Biochemist: The target is the Spaetzle domain of Drosophila melanogaster protein spaetzle 3, and the binder is a nanobody.

Target sequence: ACESKIEIVTPYWASNSAGKIRAIVNTQHFEQAIHQEVCSNTQTPRCEGECGCEQKYKWHRLLAYDPDNDCKGIFMDWFLFPSCCVCRC

Starting nanobody: QVQLQESGGGLVQAGGSLRLSCAASGSPISKYLIGWYRQAPGKEREFVAAIYLFDLTFYRDSVKGRFTISRDNAKNTVYLQMNSLKPEDTAVYYCAAQDIESPSDDYYWGQGTQVTVSS

Predicted complex (target, then binder):
């Protein structure tokens, strides 16, 4: 009912579950790519009126660091990325 | 669940070397992101080095080229080889583990080992 685009991204930063900005570890020998599915439209012919296309998200555990505090070093953290697009009324 | 115990600290002259060990029990070290941290008096604890899956390693810039992190899965132990030591490396050194697959963000810390570098 809702159109979406599947894409691969290699994020450089993201907000974790506590809303803190983290840099995502990506080096020339280690990249953390995410497959995500992003809504193409807010409505479609089969999802209109009082209904709309709703972006859903899922958690990914990624290796990260704190760009504002290098004393924390490298750690695992949780981040939300687009996962699917559903029609919700 | 994992318990960590550091050893190998001591007094050494500048330019010398030490090897620290972090012995783990209760769980295999291969399940964890393992790091070394250090804390000097009056300072915040700071990252030194970490080892991840497939022996991918990370270092604080000030120790890169002088320190080497490694592990021995059969002995369930992580090592920090510290060469060309400087007085500013003086600190209590801690190892820490974070479970790679666990939904928990818990860190498991050792009790620390003192390293003192005299000039």
């Amino acid at each position: 009912a809702c159109e979406s685009k599947i894409e691969i991204v290699t994020p450089y930063w993201a907000s974790n579950s506590a809303g803190k900005i983290r840099a995502i570890v990506n080096t020339q020998h280690f990249e953390q790519a995410i497959h995500q599915e992003v809504c193409s439209n807010t409505q479609t012919p089969r999802c209109e009126g009082e209904c709309g296309c709703e972006q859903k998200y899922k958690w990914h555990r990624l290796l990260a660091y704190d760009p504002d505090n290098d004393c924390k070093g490298i750690f695992m953290d949780w981040f939300l990325f687009p996962s699917c697009c559903v029609c919700r009324c | 669940q994992v318990q960590l115990q550091e050893s190998g600290g001591g007094l050494v002259q500048a330019g010398g070397s030490l090897r620290l060990s972090c012995a783990a029990s209760g769980s295999p070290i291969s399940k964890y992101l393992i790091g070394w941290y250090r804390q000097a008096p009056g300072k915040e604890r700071e990252f030194v080095a970490a080892i991840y899956l497939f022996d991918l390693t990370f270092y604080r810039d000030s120790v890169k080229g002088r320190f080497t992190i490694s592990r021995d899965n059969a002995k369930n132990t992580v090592y920090l080889q510290m060469n060309s030591l400087k007085p500013e490396d003086t600190a209590v050194y801690y190892c820490a583990a974070q479970d790679i697959e666990s939904p928990s963000d818990d860190y498991y810390w050792g009790q620390g080992t003192q390293v003192t570098v005299s000039s």

Where do they meet?

Structural biologist: The target site includes strand residues Arg61, Leu63 and Phe75 to Trp78, a short helix around Cys71, and loop residues Val25, Phe30 and Ile74. Numbering is sequential along each chain, with no antibody scheme. All structures and binding effects here are computed, not measured.

Biochemist: What does the first trial, L56G+Y107W, do?

Structural biologist: It is expected to bind about as well as the start, which remains the running best. In CDR2, glycine gives up Leu56's contact with target Phe30, while in CDR3, Trp107 rests on target Phe75 as tyrosine does.

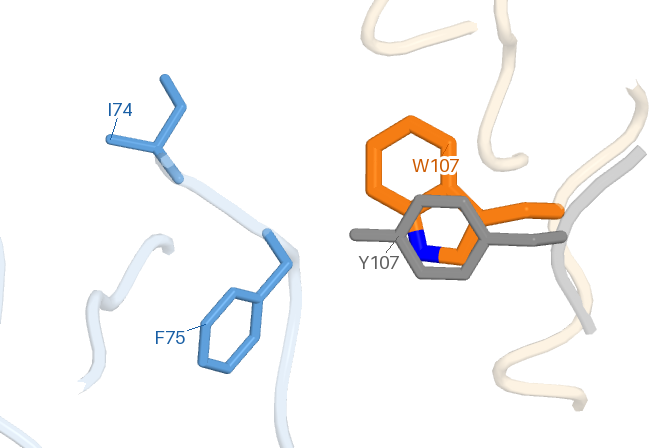
Y107W is shown with the old side chain gray, the new one orange, and target Ile74 and Phe75 blue. These views use one predicted model apiece and draw its polar contacts as dashes; the description keeps to bonds found in a majority of the models.

Biochemist: And L33M+F58L?

Structural biologist: This is expected to be a far weaker binder. CDR1's Leu33 and CDR2's Phe58 normally share target Leu63 and Ile74. No reliable pose emerges for the variant, so disruption of that hydrophobic cluster is only an inference.

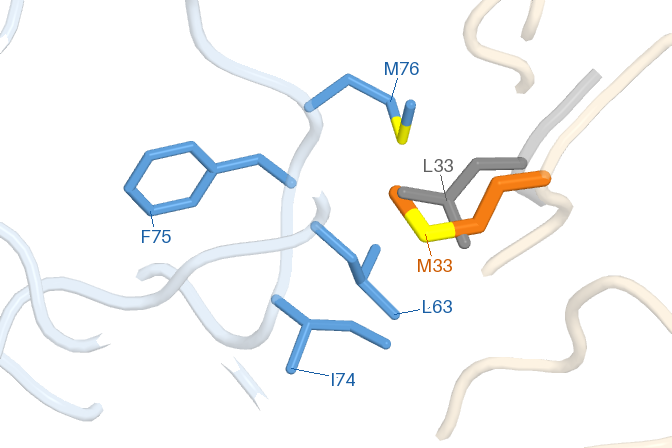
L33M is shown with target Leu63, Ile74, Phe75 and Met76.

Biochemist: What about L33M+F58W?

Structural biologist: A weaker binder is expected. The binder's Met33 trades target Ile74 for Met76, and its Trp58 additionally reaches target Phe30, but framework Tyr37 loses its hydrogen bond to target Lys72's backbone. Neither substitution can be blamed alone.

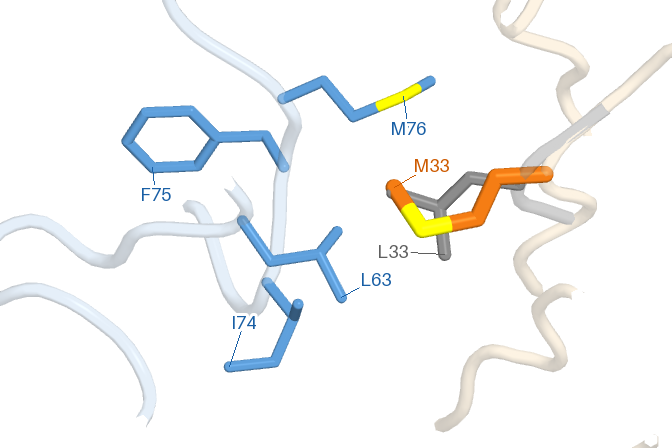
L33M appears beside target Leu63, Ile74, Phe75 and Met76.

Biochemist: How does L56I+S104T fare?

Structural biologist: Predicted binding is essentially unchanged. Isoleucine preserves the nonpolar contact with target Phe30, and CDR3's Thr104 makes a backbone hydrogen bond to target Arg61, which serine only grazes. Neither is kept.

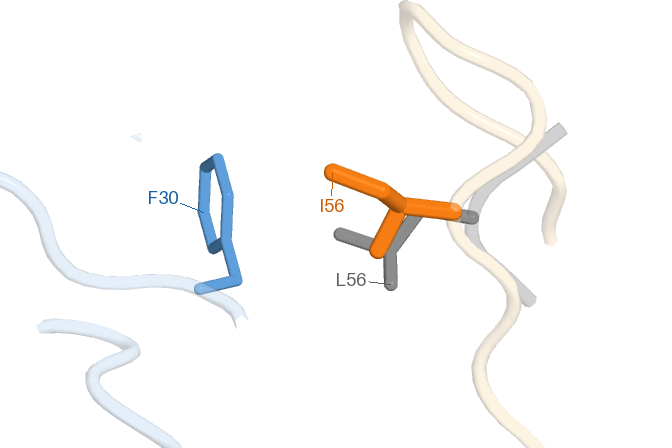
L56I is shown with target Phe30.

Biochemist: And Y107W alone?

Structural biologist: It is expected to be a stronger binder and becomes the running best. Target Phe75 remains the partner, and the broader indole ring plausibly covers it better. That suggests L56G cancels this benefit in the first trial.

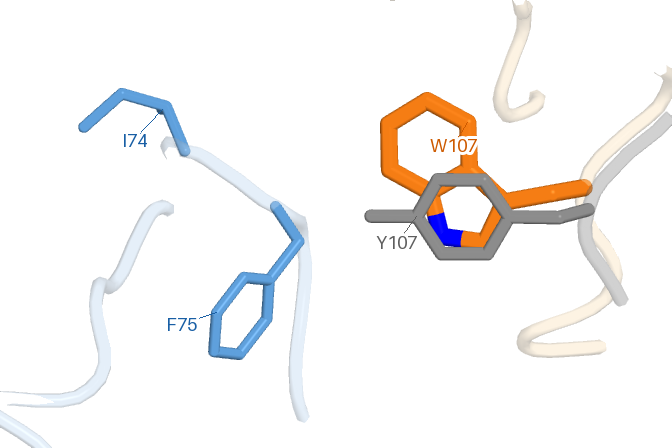
Y107W appears beside target Ile74 and Phe75.

Biochemist: What does P103L do?

Structural biologist: Expected binding stays level, so proline remains. This CDR3 position keeps its backbone hydrogen bond to target Trp78, and leucine adds packing against that ring without evident benefit.

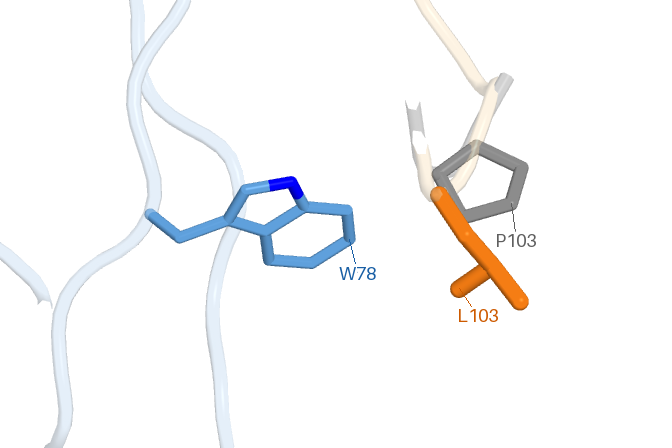
P103L is shown with target Trp78.

Biochemist: And L56R?

Structural biologist: That is expected to be a weaker binder. Arginine still touches target Phe30 and adds a hydrogen bond to target Thr27, but this may not repay the cost of partly shielding its charge from water.

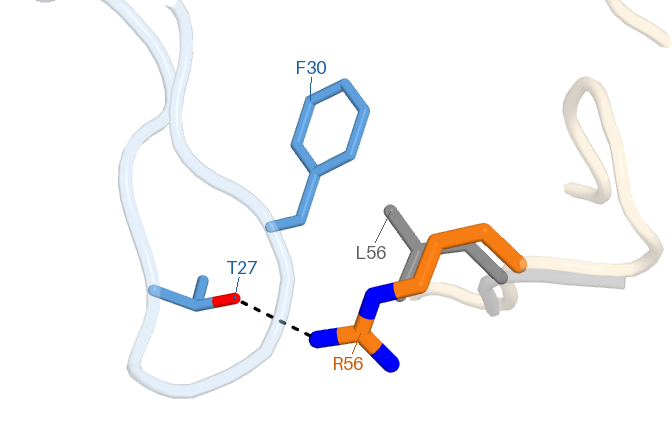
L56R is shown with target Thr27 and Phe30.

Biochemist: What happens with Y52F+D99E?

Structural biologist: The pair is expected to make a stronger binder, and both join the running best. CDR2's Phe52 lies against target Phe30, Leu63 and Met76, and CDR3's Glu99 has a backbone hydrogen bond to target Arg61, all as before. Shedding a hydroxyl may suit that nonpolar patch, but the contacts don't explain the gain.

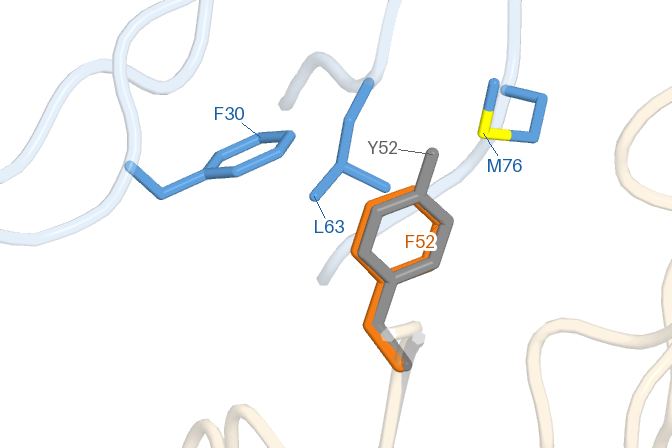
Y52F is shown with target Phe30, Leu63 and Met76.

Biochemist: And F52M+P103M?

Structural biologist: The prediction is a weaker binder. The binder's Met52 holds target Leu63 but loses Phe30 and Met76, while its Met103 adds packing on target Trp78. A flat ring probably spans the patch better than a flexible chain, though the two substitutions aren't separated.

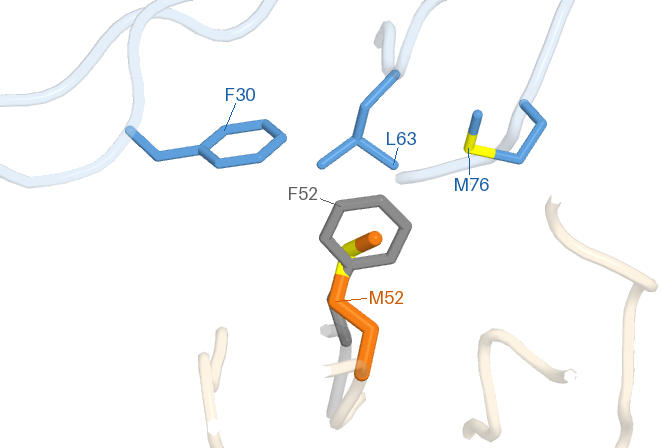
F52M is shown with target Phe30, Leu63 and Met76.

Biochemist: What about Q98F?

Structural biologist: A far weaker binder is expected. CDR3's Gln98 both touches target Met76 and hydrogen-bonds to its backbone. Phenylalanine keeps the contact but cannot make the bond, possibly leaving a buried polar group unpaired. Binder Leu33 also loses target Leu63 and Phe75.

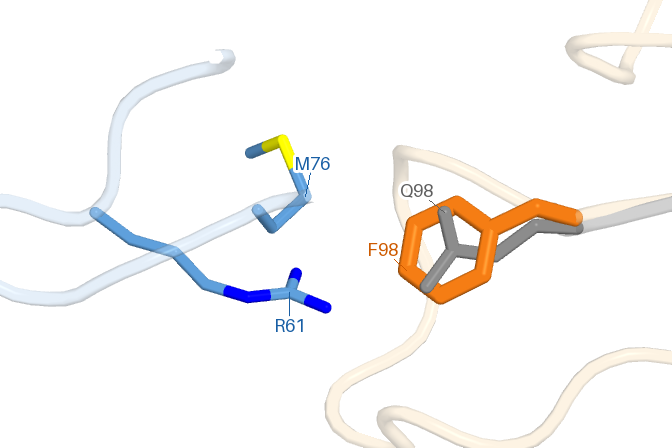
Q98F is shown with target Arg61 and Met76, the old binder overlaid on the new pose.

Biochemist: And D105Y?

Structural biologist: It is expected to be a weaker binder. CDR3's Asp105 forms a salt bridge with target Arg61, despite sitting near the target's negative Asp77. Tyrosine instead hydrogen-bonds to target Ser17 and Asp77 and leans on Asp77 and Trp78. The lost bridge or the added bulk could be responsible.

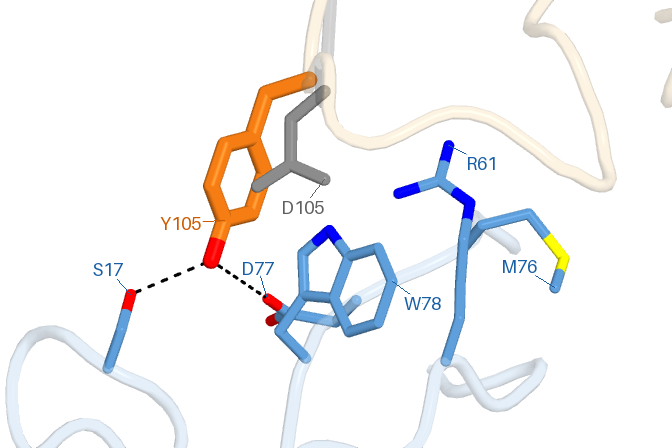
D105Y is shown with target Ser17, Arg61, Asp77 and Trp78.

Biochemist: How does Q98W+P103Y fare?

Structural biologist: This is expected to be a much weaker binder, with no dependable pose to inspect. Given Q98F, a likely cause is another bulky ring replacing glutamine's bond to target Met76, although P103Y may contribute.

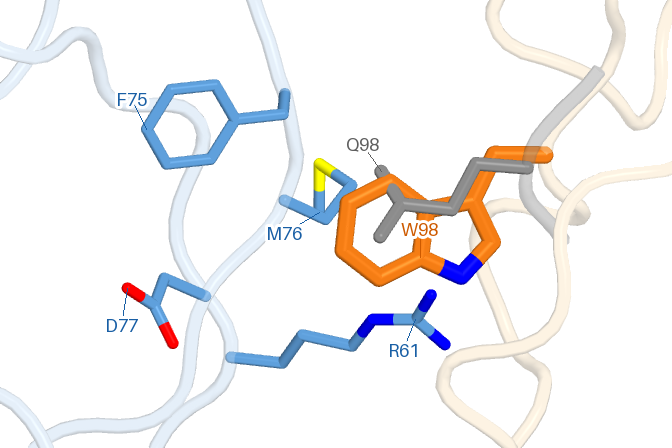
Q98W is shown with target Arg61, Phe75, Met76 and Asp77.

Biochemist: And E99Q+S102I?

Structural biologist: Together they are expected to give a weaker binder. The binder's Gln99 retains its backbone bond to target Arg61. Further along CDR3, Ile102 exchanges serine's backbone bond to that arginine for packing on target Trp78, and neighbouring Pro103 loses its bond to that tryptophan. The branched side chain may distort the loop, but the lost charge could also matter.

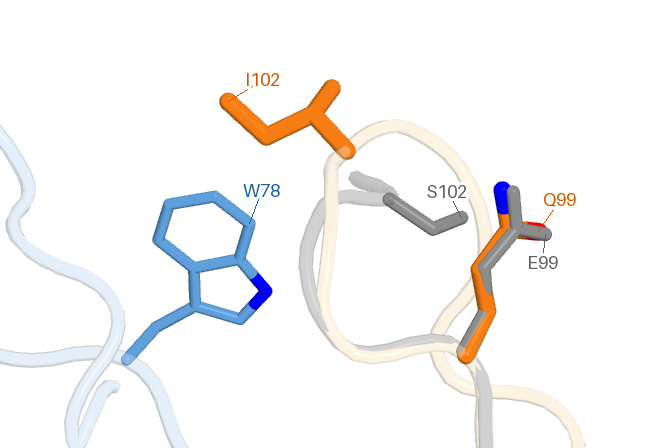
E99Q+S102I is shown with target Trp78.

Biochemist: What does W107L do?

Structural biologist: Here a weaker binder is expected. Leucine loses target Phe75 and finds no lasting partner, suggesting this position needs an aromatic ring's reach as well as hydrophobicity.

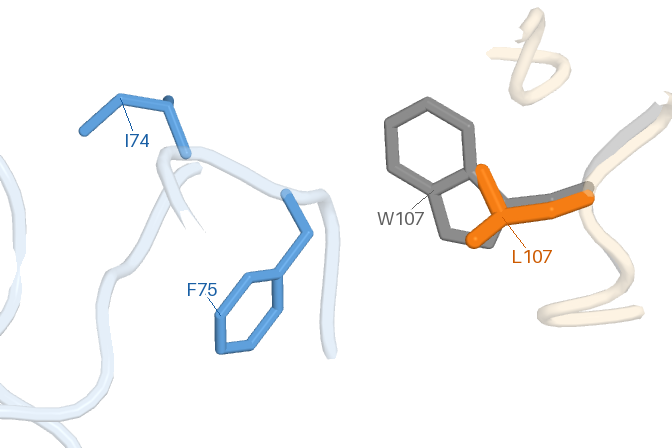
W107L is shown with target Ile74 and Phe75.

Biochemist: And F52Y?

Structural biologist: The reversion is expected to be a slightly weaker binder. Both rings meet target Phe30, Leu63 and Met76, so the hydroxyl seems to carry a small cost in these nonpolar surroundings.

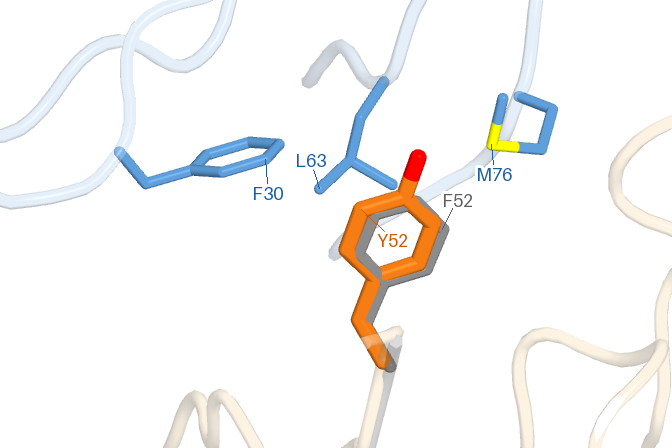
F52Y is shown with target Phe30, Leu63 and Met76.

Biochemist: What about D105I?

Structural biologist: Predicted binding is about the same, and aspartate stays. Isoleucine only brushes the target, giving up both the attraction to its Arg61 and the repulsion from its Asp77, which may offset each other. The lost bridge alone therefore seems insufficient to explain D105Y.

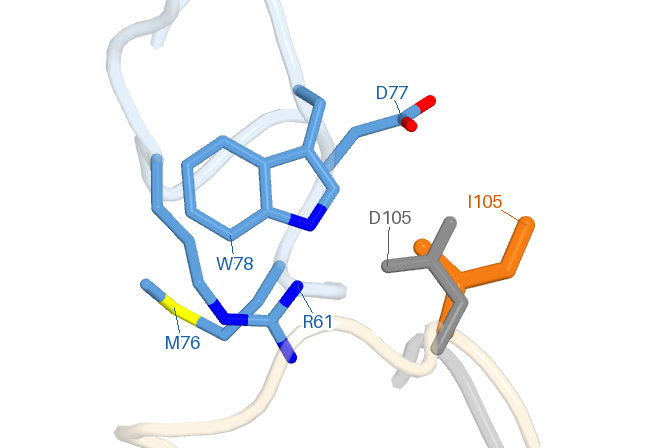
D105I is shown with target Arg61, Met76, Asp77 and Trp78.

Biochemist: And F52Y+S102G?

Structural biologist: This is expected to be a stronger binder and becomes the running best. The binder's Tyr52 keeps the same partners, while its Gly102 loses serine's backbone bond and only skims target Arg61 and Trp78. Since F52Y alone is slightly unfavorable, the gain points to glycine. Its contacts don't explain why, but its flexibility may help CDR3 settle.

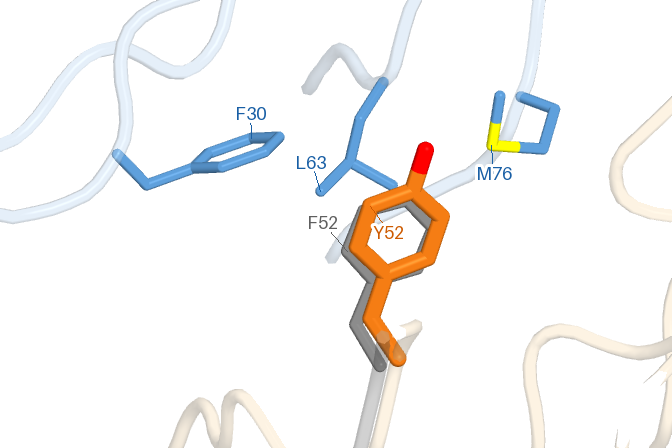
F52Y appears beside target Phe30, Leu63 and Met76.

Biochemist: Which design is best overall?

Structural biologist: That last one, which differs from the start by D99E+S102G+Y107W. It is expected to be a far stronger binder than the start, and its interface is confidently predicted.

Final nanobody: QVQLQESGGGLVQAGGSLRLSCAASGSPISKYLIGWYRQAPGKEREFVAAIYLFDLTFYRDSVKGRFTISRDNAKNTVYLQMNSLKPEDTAVYYCAAQEIEGPSDDWYWGQGTQVTVSS

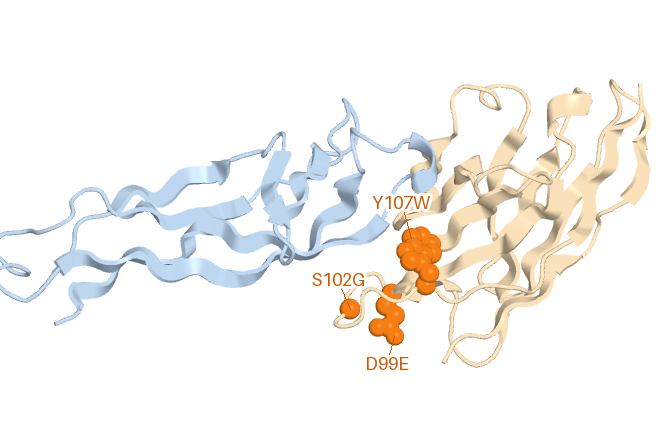
The final complex shows the target in pale blue and the binder in pale orange, with orange spheres marking D99E+S102G+Y107W.

Biochemist: So what does this target want from a binder?

Structural biologist: The predictions favor hydrophobic cover around target Phe30, Leu63 and Ile74, supplied by binder Leu33, Phe58, an aromatic ring at 52, and leucine or isoleucine at 56. Framework Tyr37 and Phe47 hydrogen-bond to the backbone of the target's helix, though no trial varies them.

In CDR3, they favor Gln98 for its bond to target Met76, tryptophan at 107 against target Phe75, and glycine at 102, within a loop making backbone bonds to target Arg61 and Trp78. Binder position 103 tolerates leucine, and 105 tolerates isoleucine.

They most strongly disfavor bulky aromatics at binder position 98 and the L33M+F58L pair, and also argue against arginine at 56, tyrosine at 105 and leucine at 107. Extra contacts alone do not reliably improve predicted binding.